The target is an archaeal DNA-binding protein: MAPEDEGGEEAQDPRQRLYQQRMQQLQMEMKKKELLRRMLSDPAYERMMNVRLSNPELYEKVVQSLAYVAQSGKRMDKISDGQLYSLLGKMTEKRETSIEFRRK

The starting design is a 63-residue minibinder: MKKKEDYKEIKEAAVKDFLKLIEKYEETMSEDDYEEFKEKIMDLLETLILILEIYESKEDEDD

The predicted pose of the binder on its target:
């Protein structure tokens, strides 16, 4: 088990690692946005962009579930903003009562 | 086969896939990790079911 190389690692690894992480994050976000644009109407897509900022966990659940639907190999109609709003409401209503409130 | 049956097939396959996934990893995780895993998978499955019900409702609205 080798000790750490302090000088070279600090100057090169932090900046290179940050750059690589940012590139991977951009690629992942591009794939998620592509999926959302394929599965959601334009207004619904914009709503999900706001959800991404305000409730990242909810965003990820919707994205992952849509990804499964897309992988089914069936062509699916786009989800409207009203349908997405109803979906998000059902998901939020369920979570609000179970996780945050240890005691009310 | 109608689109409505396609959505039902996807839903049934997802239930089987997610439950099988949960069972598959039961012995490879600690009890705490496994409970968290199950909750996350069940949440995703529930979300997926809600999405498919949206599509099924569209087919019912036709007439």
């Amino acid at each position: 088990m080798a000790p750490e190389d302090e000088g070279g690692e600090e100057a090169q690894d932090p900046r290179q690692r940050l750059y690589q992480q940012r590139m991977q994050q951009l690629q992942m976000e591009m794939k998620k946005k592509e999926l959302l644009r394929r599965m959601l109407s334009d207004p619904a897509y914009e709503r999900m962009m706001n959800v991404r900022l305000s409730n990242p966990e909810l965003y990820e659940k919707v994205v992952q579930s849509l990804a499964y639907v897309a992988q089914s190999g069936k062509r699916m109609d786009k989800i409207s903003d009203g349908q997405l709003y109803s979906l998000l409401g059902k998901m939020t209503e369920k979570r609000e009562t179970s996780i945050e409130f240890r005691r009310k | 086969m109608k689109k409505k049956e396609d959505y039902k097939e996807i839903k049934e396959a997802a239930v089987k896939d997610f439950l099988k996934l949960i069972e598959k990893y039961e012995e490879t995780m600690s009890e705490d990790d496994y409970e968290e895993f199950k909750e996350k998978i069940m949440d995703l499955l529930e979300t997926l079911i809600l999405i498919l019900e949206i599509y099924e409702s569209k087919e019912d609205e036709d007439d």

The binder's two helices lie against a site formed by a target helix carrying K61, S65, Y68 and V69, a loop from K74 to I79, and a second helix carrying L87, M91 and K94. Every structure here is computed, and so is every rise, fall or tie in binding; nothing is measured. Each variant mutates the working design, meaning the best binder so far.

Problem: Binder D17 hydrogen-bonds to target Y68, and binder T47 rests against target S65 and M91. Is the D17->M, T47->D variant predicted to bind better, worse or the same as the starting design?

Solution: Worse, and the model cannot place the binder reliably. Methionine gives up the hydrogen bond, while aspartate brings a charge to a partly greasy spot. Either could be responsible.

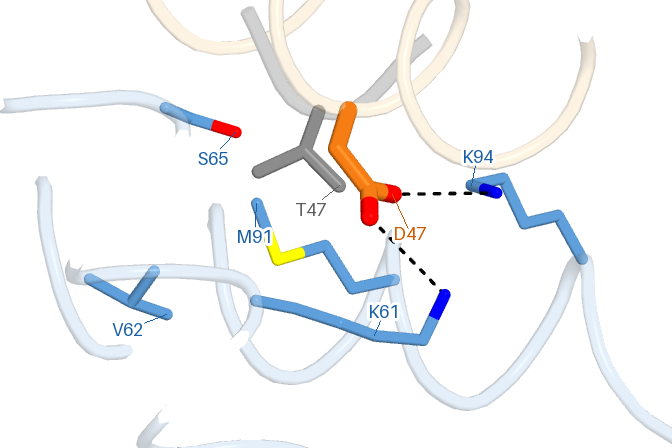
T47->D near target K61, V62, S65, M91 and K94, with the old side chain gray, the new one orange and target residues blue. Each close-up shows one of several predicted models, with close polar atoms joined by dashes; the description keeps to bonds found in a majority of the models.

Problem: Binder L52 grazes target V69, and binder K58 hydrogen-bonds to the backbone of target K78. Up, down or flat: predicted binding after L52->A and K58->Q?

Solution: Down. Q58 keeps the backbone bond and adds another to target Q83, but A52 has no lasting contact. Losing leucine's bulk is the likelier cost.

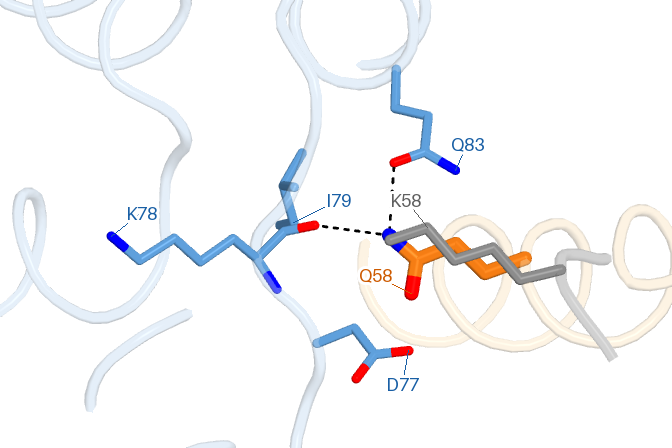
K58->Q beside target D77, K78, I79 and Q83.

Problem: Take K58->Q alone, replacing that same link to the target K78 backbone. Good idea or bad idea for predicted binding?

Solution: Neither, really. Glutamine again bonds to both K78 and Q83, yet modelled binding holds steady. That points to L52->A as the source of the previous drop. The starting design stays.

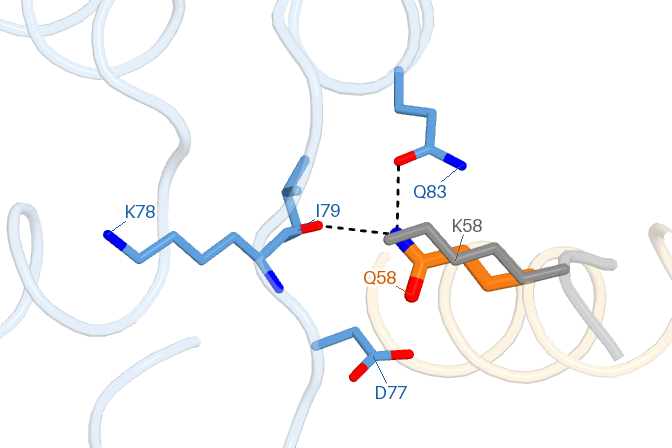
K58->Q with target D77, K78, I79 and Q83.

Problem: Binder D17 bonds to target Y68, binder E46 forms a salt bridge with target K94, and binder I54 leans on target Q83. Tell me whether D17->N, E46->L and I54->K leave predicted binding better or worse.

Solution: Far worse, with no trustworthy bound structure. Leucine cannot form the salt bridge, and lysine puts charge where a hydrophobic side chain sat, but the three effects cannot be separated.

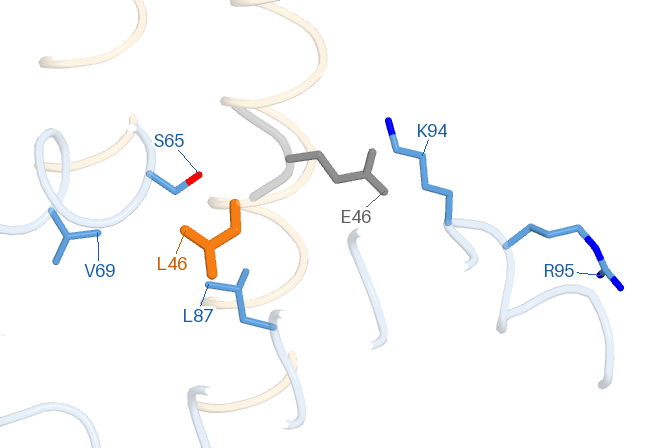
E46->L with target S65, V69, L87, K94 and R95.

Problem: Binder K20 makes no consistent contact with the target. Is K20->E predicted to be better, worse or the same?

Solution: About the same. E20 also stays clear of the target, which probably explains why reversing the charge matters so little. The mutation is not kept.

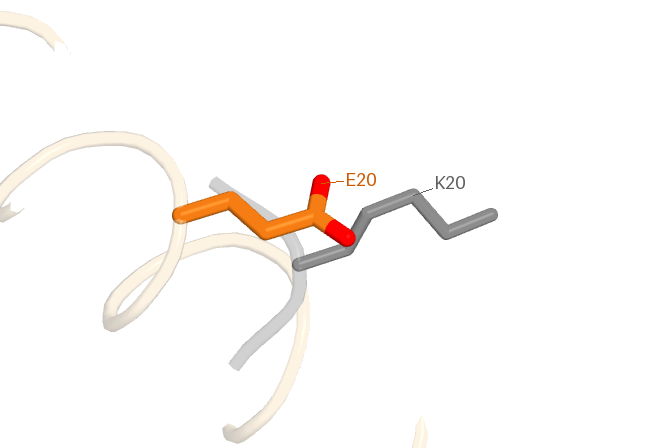
K20->E, with no target residue near enough to draw.

Problem: Binder Y25 sits off the interface, T47 touches target S65 and M91, and binder K58 bonds to the target K78 backbone. Up, down or flat: predicted binding after Y25->K, T47->I and K58->Q?

Solution: Up, and all three enter the working design. I47 keeps threonine's contacts and adds target K61, V62 and L87, as a branched hydrocarbon should in a largely hydrophobic pocket. It is the likeliest contributor, since K58->Q was neutral alone and K25 makes no steady contact, but it is not tested separately.

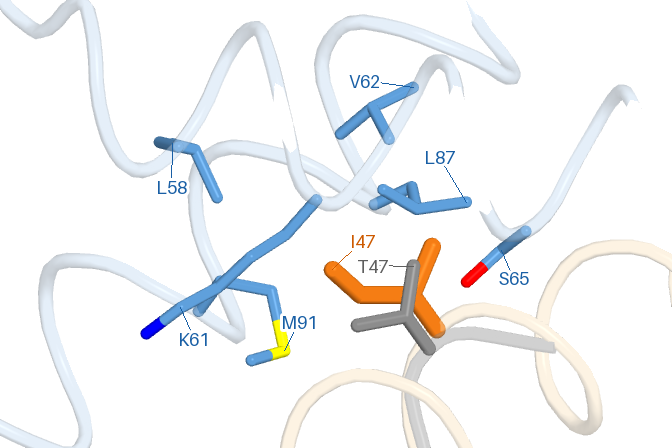
T47->I among target L58, K61, V62, S65, L87 and M91.

Problem: Binder I10 touches target S72, binder L44 meets target K61, Q64 and S65, and binder L50 lies against target L87 and K90. I10->F, L44->I and L50->P: good idea or bad idea?

Solution: Bad idea; predicted binding drops sharply. F10 reaches more of the target, but I44 loses K61, P50 loses K90, and the salt bridge from binder D6 to target K74 disappears. Proline is a natural suspect because it disrupts helices.

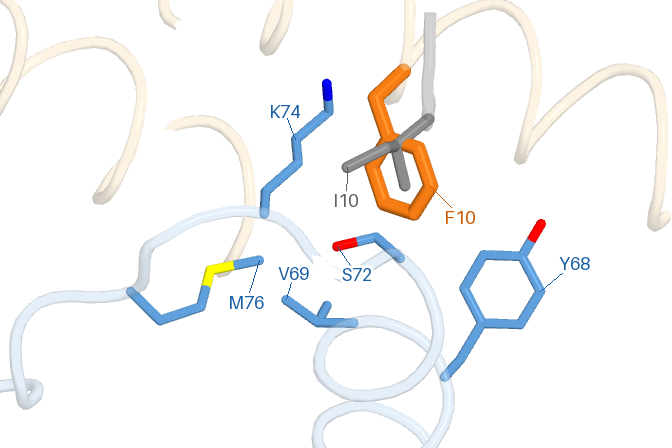
I10->F near target Y68, V69, S72, K74 and M76.

Problem: Binder L52 now contacts target V69. Binder Y55 covers target M39, M76, D77 and I79 and bonds to the D77 backbone. Tell me whether L52->W and Y55->V leave modelled binding better or worse.

Solution: Worse. V55 retains only M76. W52 extends to target S72 and K74, while binder D6 and Y7 lose their hold on the loop. Tryptophan may crowd that region, and valine may be too small to replace the ring.

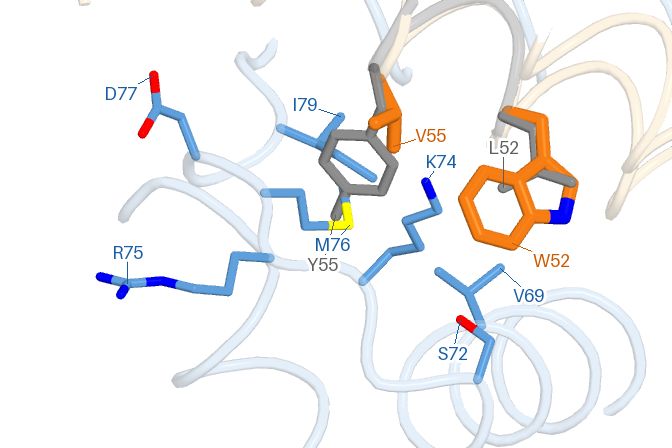
Y55->V and L52->W by target V69, S72 and the K74 to I79 loop.

Problem: Binder Y7 touches target M76, binder I47 fills the pocket by target V62, L87 and M91, and binder I51 meets target S65 and L66. Is Y7->W, I47->Y, I51->L predicted to be better, worse or the same?

Solution: Worse. W7 and L51 both gain target V69, but Y47 keeps only target K61 and M91. The ring plausibly fits the pocket less well than isoleucine, though the other mutations may contribute.

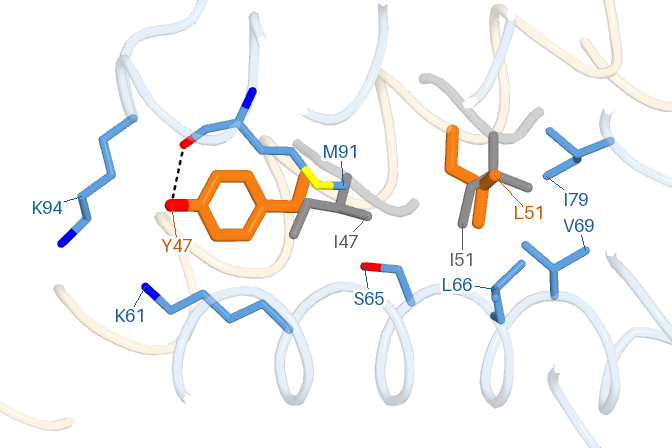
I47->Y and I51->L with target K61, S65, L66, V69, I79, M91 and K94.

Problem: Binder A14 and F18 sit against target Y68, and binder I51 against target S65 and L66. Up, down or flat: predicted binding after A14->V, F18->M and I51->F?

Solution: Far down, and the binder's placement becomes uncertain. Extra bulk at 14 or 51 could push the helices off the target, and methionine removes an aromatic partner for Y68.

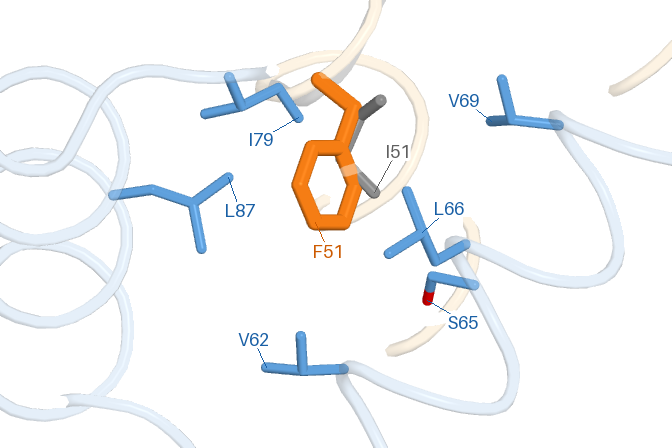
I51->F among target V62, S65, L66, V69, I79 and L87.

Problem: Binder I10 contacts target S72, and binder A14 contacts target Y68. I10->S and A14->M: good idea or bad idea?

Solution: Bad idea; predicted binding falls. S10 hydrogen-bonds to target K74 and M14 still touches Y68, but binder D6 and Y7 lose target K74 and M76. The first helix may sit less well with these side-chain sizes.

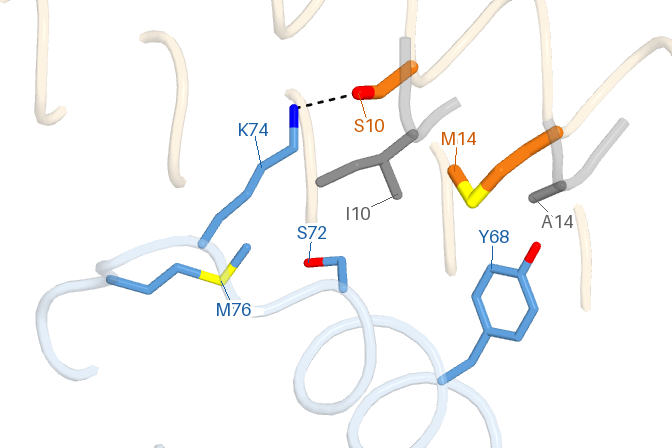
I10->S and A14->M near target Y68, S72, K74 and M76.

Problem: Binder K2 has no stable target contact. Binder L44 touches target K61 and Q64, with a backbone hydrogen bond to S65. Tell me whether K2->S and L44->I leave predicted binding better or worse.

Solution: Better, and both are kept. I44 preserves those contacts and also presses against S65, while S2 stays out of the interface. Isoleucine's branch may fit more snugly, although neither mutation is tested alone. L44->I was also in the proline variant, so a poor combination need not condemn each member.

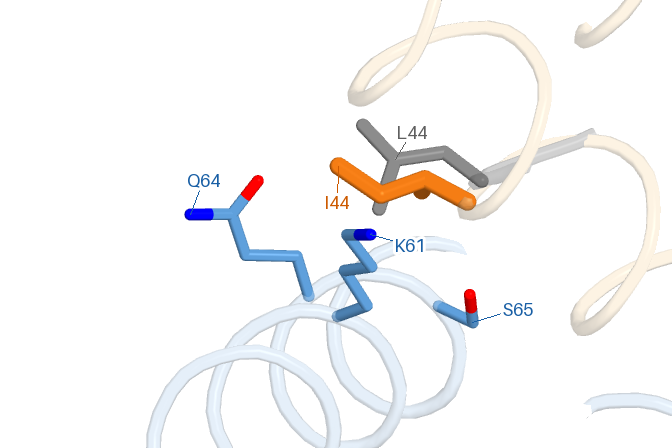
L44->I against target K61, Q64 and S65.

Problem: Binder D17 bonds to target Y68, and binder L48 lies on target Y68 and V69. Is D17->E, L48->I predicted to be better, worse or the same?

Solution: About the same, so neither is kept. E17 preserves the hydrogen bond and rests on the ring, while I48 trades V69 for target S65. Both swaps seem to conserve the relevant chemistry.

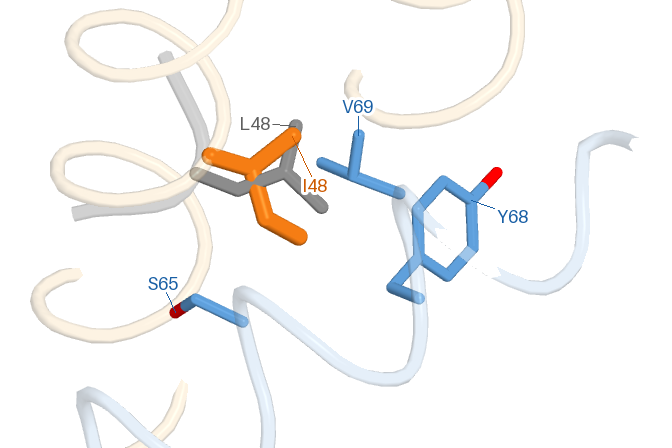
L48->I beside target S65, Y68 and V69.

Problem: Binder D62, near the end of the second helix, has no regular target partner. Up, down or flat: predicted binding after D62->K?

Solution: Up, and it joins the working design. K62 forms a salt bridge with target D77. A long, positive side chain suits this acidic loop residue, and the new pairing likely explains the gain, even though binder Y55 loses its bond to the D77 backbone.

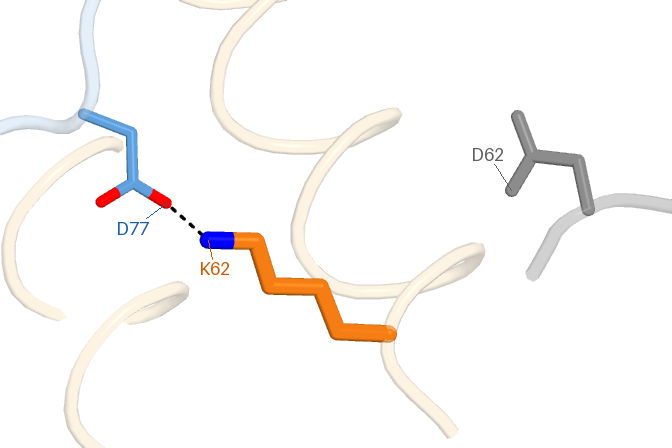
D62->K and target D77, with the old binder laid onto the new pose.

Problem: Binder I10 now touches target Y68 and S72, and binder Y55 touches target M76 and I79. I10->M and Y55->F: good idea or bad idea?

Solution: Bad idea; modelled binding declines. F55 adds target M39 and V69. M10 shifts from Y68 toward V69 and K74, and the backbone hydrogen bonds linking binder A13 and A14 to Y68 vanish. A looser grip on that tyrosine may be the cost.

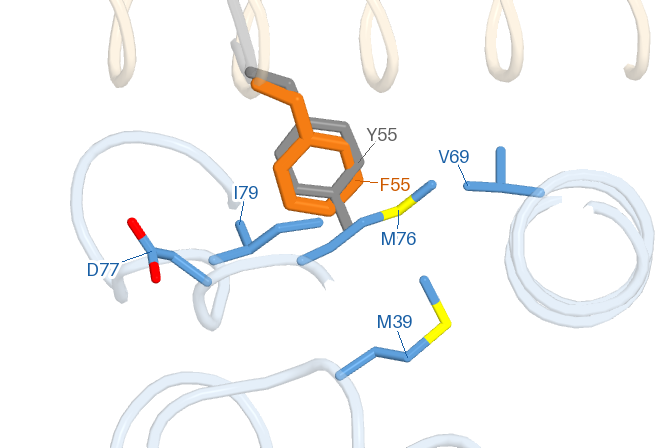
Y55->F with target M39, V69, M76, D77 and I79.

Problem: Binder L48 still spans target Y68 and V69. Tell me whether L48->I alone leaves predicted binding better or worse.

Solution: Neither; it looks about equal, and leucine stays. I48 again exchanges V69 for target S65, while binder I51 picks up V69, perhaps compensating.

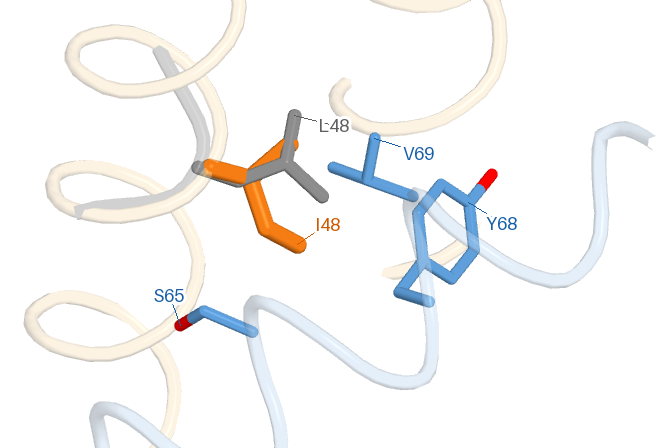
L48->I with target S65, Y68 and V69.

Problem: Binder Y55 rests on target M76 and I79. Is Y55->F alone predicted to be better, worse or the same?

Solution: About the same, and tyrosine stays. F55 holds both contacts and adds target M39, so the ring appears to matter more than the hydroxyl. This implicates I10->M in the earlier pair's decline.

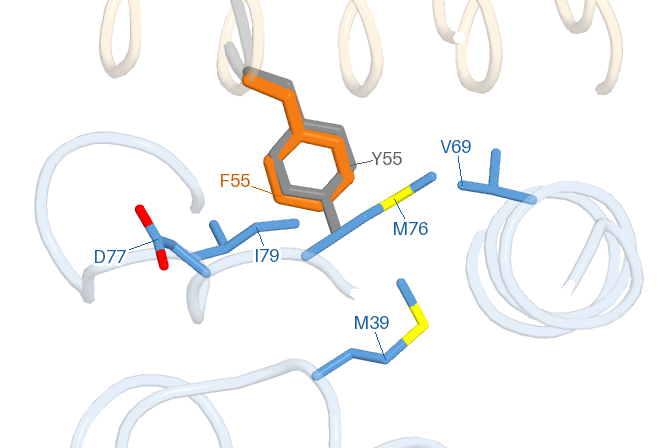
Y55->F near target M39, V69, M76, D77 and I79.

Problem: Binder F18 touches target Y68, binder E35 brushes target R102, and binder I51 nestles against target S65, L66 and I79. Up, down or flat: predicted binding after F18->L, E35->R and I51->A?

Solution: Far down. L18 and R35 make no sustained contact, and A51 only skims its neighbors. A cavity at 51 and the lost ring beside Y68 are both plausible causes.

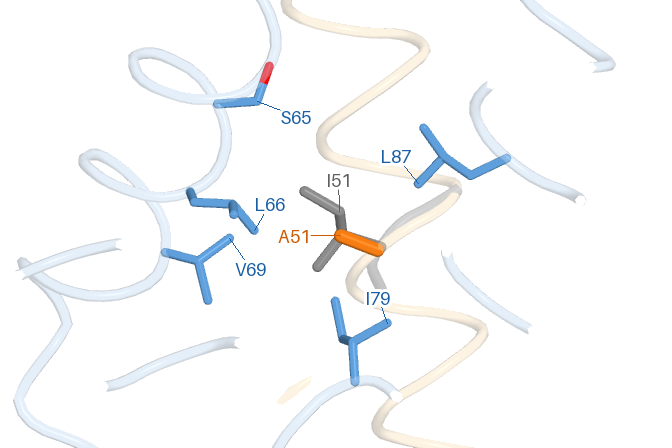
I51->A among target S65, L66, V69, I79 and L87.

Problem: Binder K40 lies against target K61, and binder K62 pairs with target D77. K40->M and K62->E: good idea or bad idea?

Solution: Bad idea; predicted binding drops. M40 hardly reaches K61, and E62 loses the salt bridge. That fits the earlier preference for lysine over an acid at 62, though K40->M may share the blame.

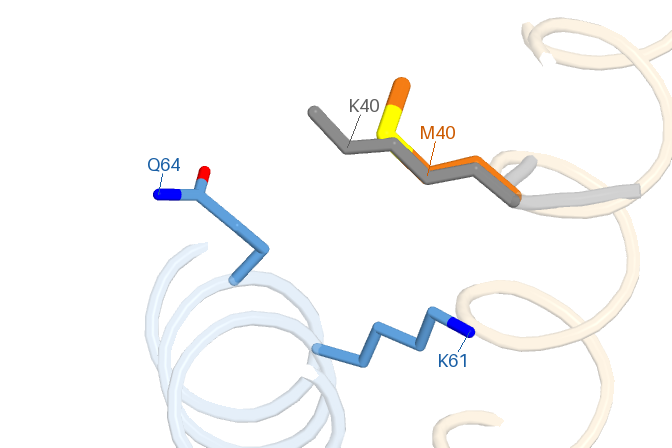
K40->M near target K61 and Q64.

The best design carries K2->S, Y25->K, L44->I, T47->I, K58->Q and D62->K. It is predicted to bind far better than the start, with a confidently modelled interface.

Its sequence is: MSKKEDYKEIKEAAVKDFLKLIEKKEETMSEDDYEEFKEKIMDILEILILILEIYESQEDEKD

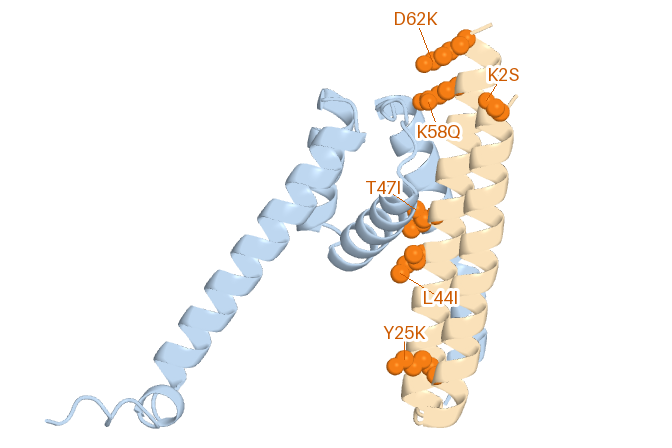
The final complex, with the target pale blue, the binder pale orange and the changed side chains as orange spheres.

So what does this target want? The predictions favor a hydrophobic core on the binder's second helix: I47 in the pocket by target V62, L87 and M91, I51 against target L66 and I79, and I44, L50 and I54 around them. Binder position 48 accepts leucine or isoleucine, 52 appears to prefer leucine, and 55 accepts tyrosine or phenylalanine over target M76 and I79.

On the first helix, they favor surrounding target Y68 with binder I10, a small A14, an acid at 17 and an aromatic F18. At the rim, charges should be complementary: binder D6 with target K74, D43 with target K61 and R95, E46 with target K94, and K62 with target D77. That last pairing is the only gain traced to a single mutation.

The computed losses argue against proline in the contact helix, charge in the core, large size changes at binder positions 14, 47, 51 and 52, and an acid at 62, although most of that evidence comes from combined mutations. Extra contacts alone are a poor guide: several larger side chains touch more of the target in variants predicted to bind worse.